User: The target is a PLAT domain-containing protein from Burkholderiaceae.

Target sequence: MKKEARDLLGDLINGRLSPEEAEAVYDWYMDNLTVDDPPVTDMLGFSKKEWTAYAHGAEFQDVANWRAHGWPDTCFVCGKPIVSDNFGWLAREHEGRMQLKHVMCPKK

Starting minibinder, 69 residues: SRAFRRRLRRLQRLYRRLESLTAKTPEKAAGLARFKQAVADVGDDDDRLAAIFDGLLEYMYPYFFPPGQ

Backbone model:
Amino acid sequence: MKKEARDLLGDLINGRLSPEEAEAVYDWYMDNLTVDDPPVTDMLGFSKKEWTAYAHGAEFQDVANWRAHGWPDTCFVCGKPIVSDNFGWLAREHEGRMQLKHVMCPKK
Amino acid sequence: SRAFRRRLRRLQRLYRRLESLTAKTPEKAAGLARFKQAVADVGDDDDRLAAIFDGLLEYMYPYFFPPGQ
């Protein structure tokens, strides 16, 4: 695999990669980029919230869906707003789908 | 659970990347070590682990999104 800039989530959305292939690409870049390379997030085309969501438990298919159709904007525990451009939230499965909760709101 | 183990694997990979990125920045490397110790002290409490991880992401954010993004 070459160290080329690409849009990982775009490749997933357009069907060029399966979810498993997207994970393998991500892992390879994380393992093979050096300090002299651009950030892995720049190389794979992640926005701040997209990468943060994945890091906190979302799957690439969930994040791709949110890019295409809109991001969740409320905490499933307390019902209050989540501003996904900020920190203090994470992704967890709730009622059969990936949703957002505040870090400090307890998981039921 | 499989979800928790998958998240731990993601965290371990992130730590390896951050160790490489902070190798010549002693202050940041020391900060990373403190987060690593906090994770080890939490055990299996997924919510507390997630809170520590959120702080780590914020602390190390400029390595992934340098100013001007």

What is the site like?

Expert: The binder's first and third helices cover a patch around target W51, A55 and H56, bordered by acidic E23, D27, D31 and E59 and basic K48 and R92. All structures and binding outcomes here are computed, with no measured affinities behind them.

User: What happens with R to H at position 17 and Y to E at position 61?

Expert: Binder R17, in helix 1, touches target M30 and hydrogen-bonds to the L33 and T34 backbone; binder Y61, in helix 3, rests on target K48 and F87. This variant is predicted to bind more tightly and becomes the incumbent. H17 hydrogen-bonds to the M30 backbone, while E61 adds a salt bridge with K48. Either edit could be responsible.

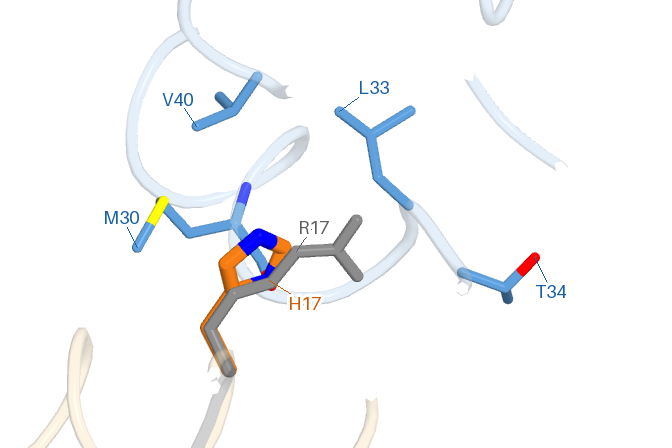
R to H at position 17, old side chain gray and new orange, with target M30, L33 and T34 in blue. Each close-up shows one of several predicted models, with close polar atoms joined by dashes; only those that persist from model to model count as bonds in the text.

User: And R to D at position 10 with L to F at position 57?

Expert: Binder R10 pairs with target E59 and hydrogen-bonds to the Y54 and A58 backbone; binder L57 touches target T52, A55 and F87. The variant is a far poorer predicted binder, with no reliable placement. Aspartate may repel E59, or phenylalanine may crowd the interface.

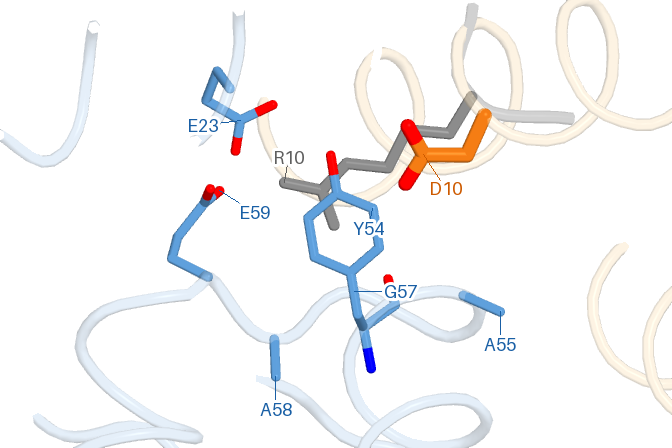
R to D at position 10, overlaid on the incumbent's pose near target Y54, A58 and E59.

User: What about A to Y at position 50, E to L at position 61 and F to L at position 65?

Expert: Binder A50 grazes target H56, L90 and R92; E61 pairs with target K48; and F65, in a loop, lies against target T41, S47, K48 and W51. These edits are predicted to diminish binding sharply. No convincing complex emerges, so the cause is unclear.

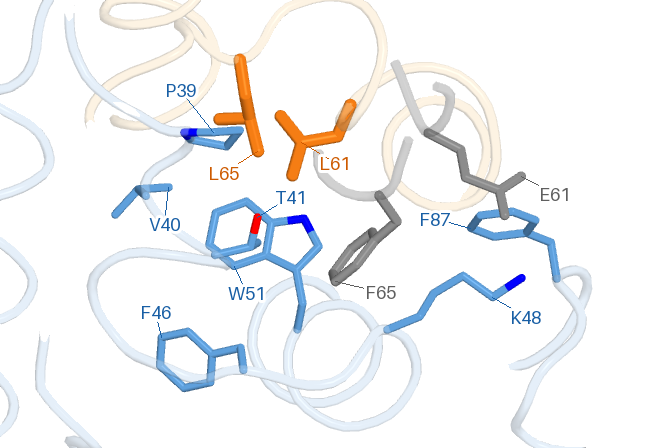
F to L at position 65 and E to L at position 61, overlaid on the incumbent's pose near target K48, W51 and F87.

User: And E to D at position 61?

Expert: Binder E61 contacts target K48 and F87. The variant is predicted to bind much more weakly. Aspartate keeps the charge but holds no steady contact, and the binder shifts, suggesting that the shorter side chain places its carboxylate poorly.

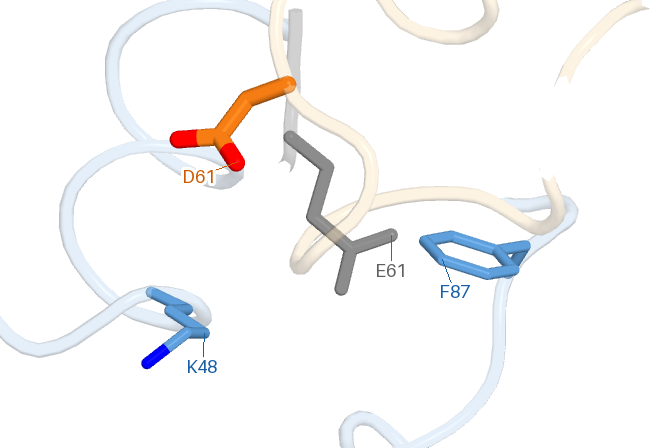
E to D at position 61, with target K48 and F87.

User: What about R to K at position 13, L to I at position 14 and A to R at position 51?

Expert: Binder R13 pairs with target D27 and D31, L14 touches target M30 and W51, and A51 scarcely reaches target V103. This is a much better predicted binder, and all three edits carry forward. K13 keeps the D31 salt bridge, I14 adds target A55, and R51 lies along target V103 and M104. Broader packing may explain the gain, though no edit is isolated.

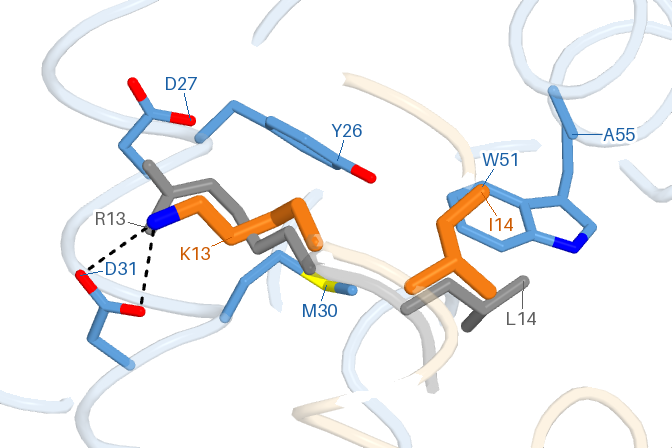
R to K at position 13 and L to I at position 14, with target D27, M30, D31, W51 and A55.

User: And R to K at position 6, L to F at position 21 and D to L at position 54?

Expert: Binder R6 pairs with target E23 and E59, L21 touches target T34 and V35, and D54 hydrogen-bonds to target H56 and the G88 backbone. The variant is predicted to bind more weakly. F21 adds target L33, but K6 loses E23 and leucine cannot make those hydrogen bonds. The polar losses probably outweigh the added packing.

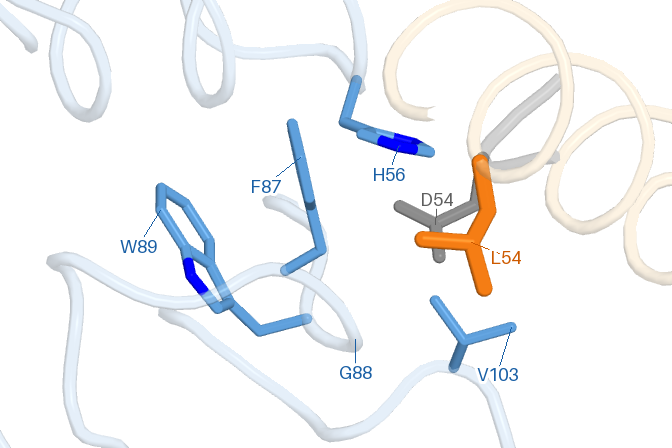
D to L at position 54, with target H56, F87, G88 and V103.

User: What does A to L at position 50 do?

Expert: Binder A50 only brushes target H56, L90, R92 and V103. The edit is predicted to diminish binding greatly. Leucine presses against H56 and L90 while contacts elsewhere disappear, including binder R7 against target R92. Alanine's small size may let the helix sit close.

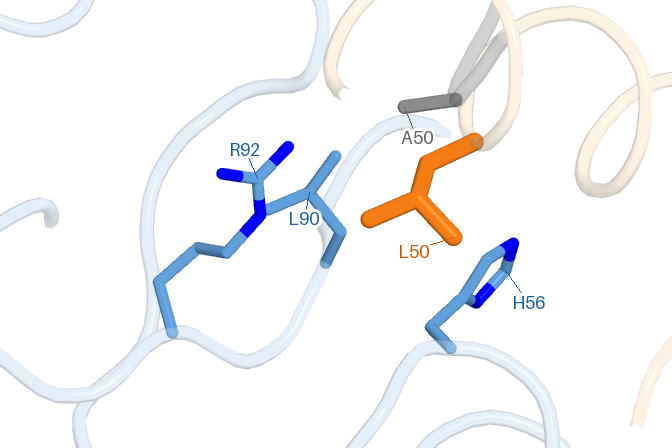
A to L at position 50, with target H56, L90 and R92.

User: And A to N at position 50, E to F at position 58 and F to N at position 65?

Expert: Binder A50 sits near target H56, E58 touches target F87, and F65 covers the patch around target W51. The variant is a far poorer predicted binder and cannot be placed with confidence. Crowding at 50 and lost aromatic packing at 65 are both plausible causes.

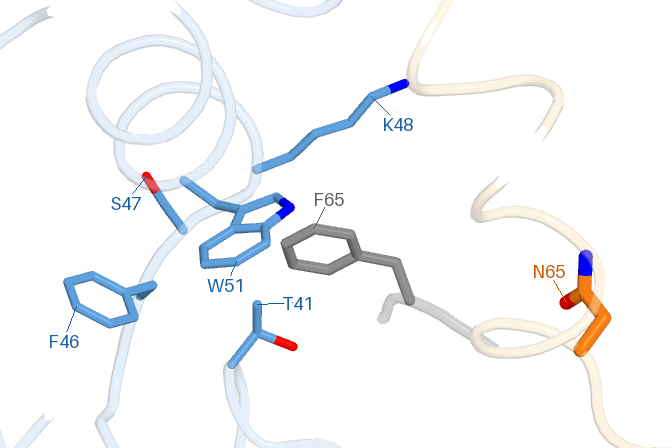
F to N at position 65, overlaid on the incumbent's pose near target T41, K48 and W51.

User: What about F to T at position 53?

Expert: Binder F53 rests on target A55 and H56. The edit is predicted to boost binding and joins the incumbent. Threonine keeps only H56, but binder R10 gains target G57, K13 pairs with target D27, and L57 regains target T52. Less bulk may let both helices settle better.

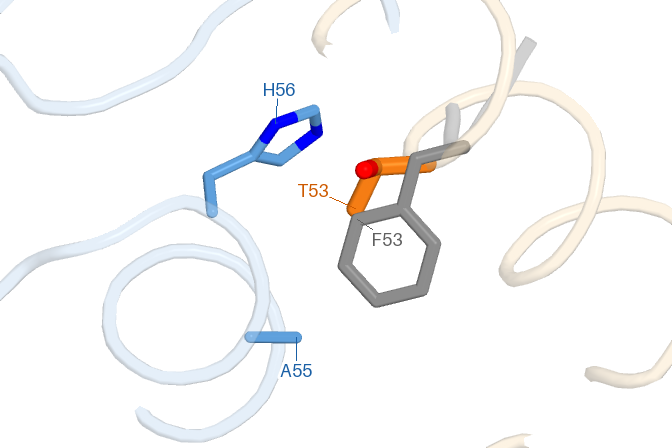
F to T at position 53, with target A55 and H56.

User: And A to D at position 50 with D to F at position 54?

Expert: Binder A50 skims target L90 and R92, while D54 hydrogen-bonds to target H56 and G88. The variant is predicted to bind far more weakly. D50 gains a salt bridge with R92, but F54 offers only packing. Lost hydrogen bonds or added bulk could be responsible.

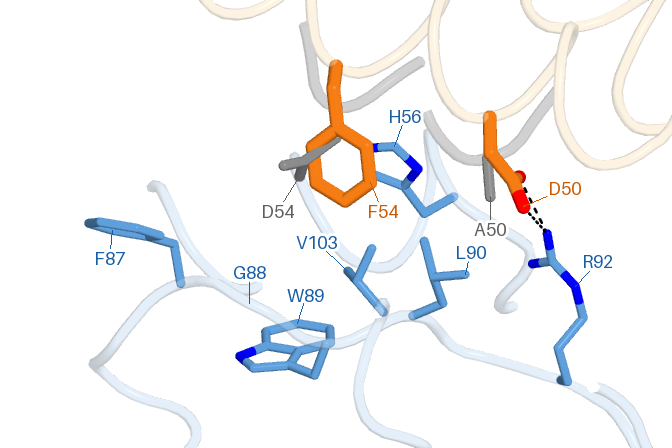
D to F at position 54 and A to D at position 50, with target H56, G88, L90 and R92.

User: What about R to E at position 7 and D to Y at position 46?

Expert: Binder R7 touches target G57 and the like-charged R92, which pairs with binder D46. The result is a poorer predicted binder. E7 now pairs with R92, and Y46 merely leans on it. Relocating the salt bridge apparently does not offset losses elsewhere, including binder R6 with target E23.

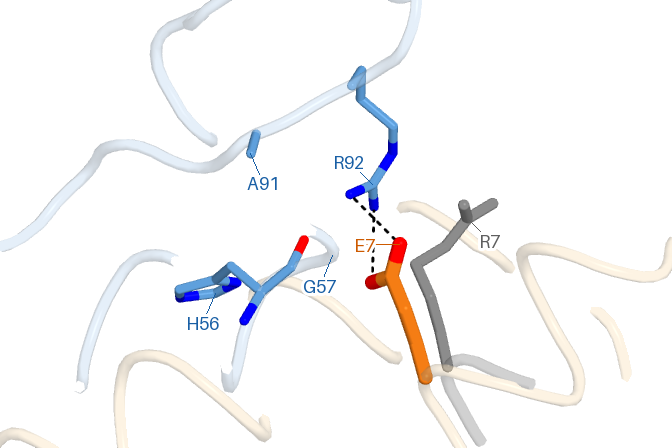
R to E at position 7, with target G57 and R92.

User: And F to Y at position 64?

Expert: Binder F64 nestles against target V40, T41 and W51, its backbone hydrogen-bonding to T41. The variant is predicted to bind more weakly. Tyrosine keeps all these contacts, so they do not explain the result; partly burying its hydroxyl may be costly.

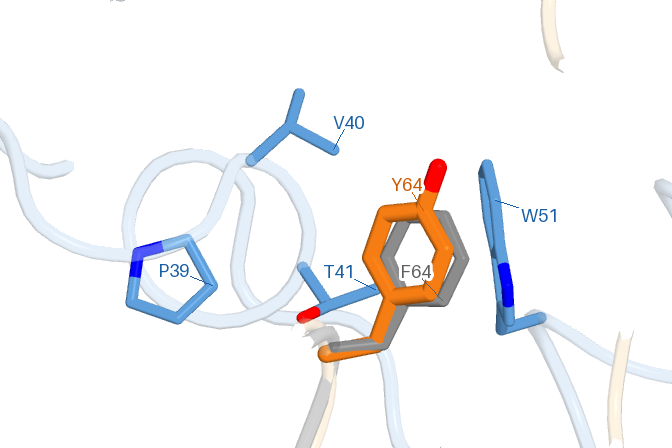
F to Y at position 64, with target V40, T41 and W51.

User: What does Y to F at position 63 do?

Expert: Binder Y63 hardly reaches target P39. Predicted binding is essentially unchanged, and the incumbent stays. Phenylalanine is equally peripheral, so the hydroxyl seems unimportant.

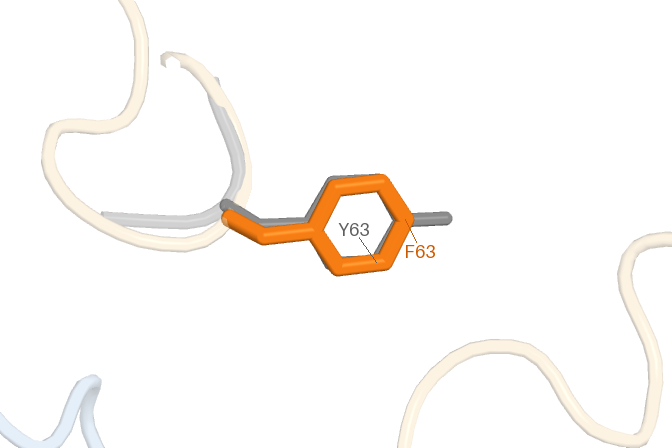
Y to F at position 63, with no target residue close enough to draw.

User: And T to I at position 25 with E to A at position 61?

Expert: Binder T25, in a loop, has no stable target contact; E61 pairs with target K48 and touches F87. The variant is predicted to bind about as tightly and is not kept. I25 stays free, and A61 retains F87. The salt bridge seems dispensable, although new contacts from binder K24 to target V35 and D37 may compensate.

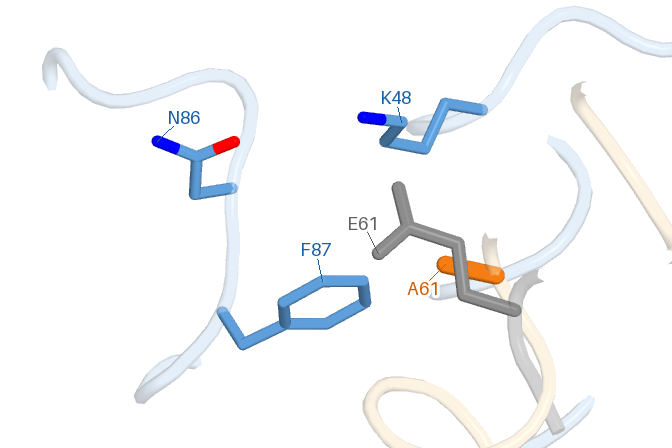
E to A at position 61, with target K48 and F87.

User: What about R to W at position 10, I to F at position 14 and D to Y at position 47?

Expert: Binder R10 engages target E59 and nearby backbone, I14 touches target W51 and A55, and D47 meets target P106. Together these edits are predicted to diminish binding severely. W10 hydrogen-bonds to target Y26 and packs broadly, F14 loses A55, and Y47 moves to target V103 and M104. Losing arginine's polar network is a plausible cause.

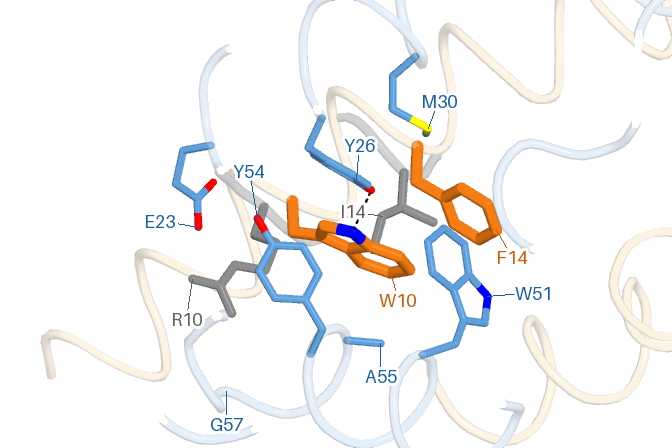
R to W at position 10 and I to F at position 14, with target Y26, W51, Y54 and A55.

User: And K to R at position 13 with T to R at position 53?

Expert: Binder K13 pairs with target D27 and D31, and T53 touches target H56. The variant is predicted to bind much more weakly. R13 preserves the salt bridges, while R53 hydrogen-bonds to the target's A55 backbone but approaches its R92. Bulk and charge repulsion at 53 seem the likelier explanation.

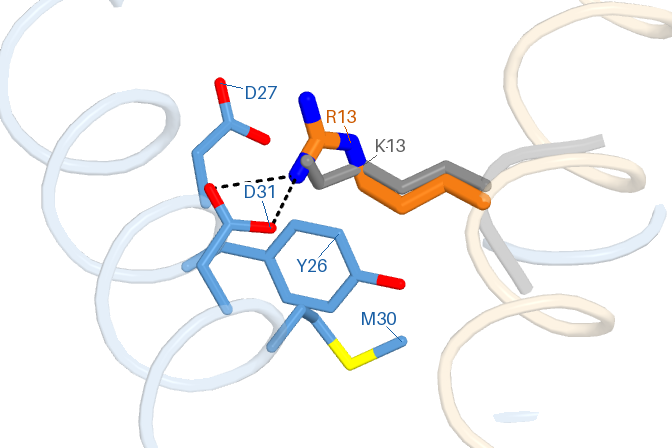
K to R at position 13, with target D27, M30 and D31.

User: Which design is best overall?

Expert: The incumbent carrying K13, I14, H17, R51, T53 and E61 is predicted to bind far more tightly than the start, with a confidently modelled interface.

Final sequence: SRAFRRRLRRLQKIYRHLESLTAKTPEKAAGLARFKQAVADVGDDDDRLARITDGLLEYMEPYFFPPGQ

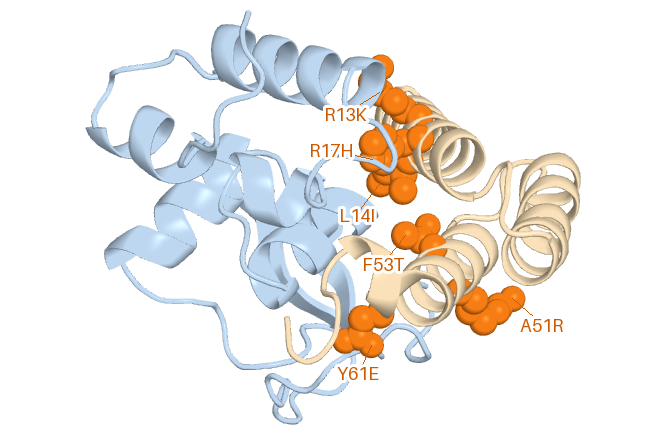
The final complex, target pale blue and binder pale orange, with side chains that differ from the start as orange spheres.

User: What does this target want from a binder?

Expert: In helix 1, the predictions favor positive side chains at 6, 10 and 13 facing the target's acidic rim, with an aliphatic residue at 14 against target W51. In helix 3, they favor a long side chain at 51 and hydrogen-bonding aspartate at 54, while binder L57 and loop residue F65 supply hydrophobic packing. These preferences rest on combined edits.

Single edits favor alanine over leucine at 50, threonine over phenylalanine at 53, and phenylalanine over tyrosine at 64. Position 61 accepts glutamate and apparently alanine. The predictions argue against aspartate there, enlarging position 50, arginine at 53, and trading the polar contacts at 10 and 54 for hydrophobic bulk.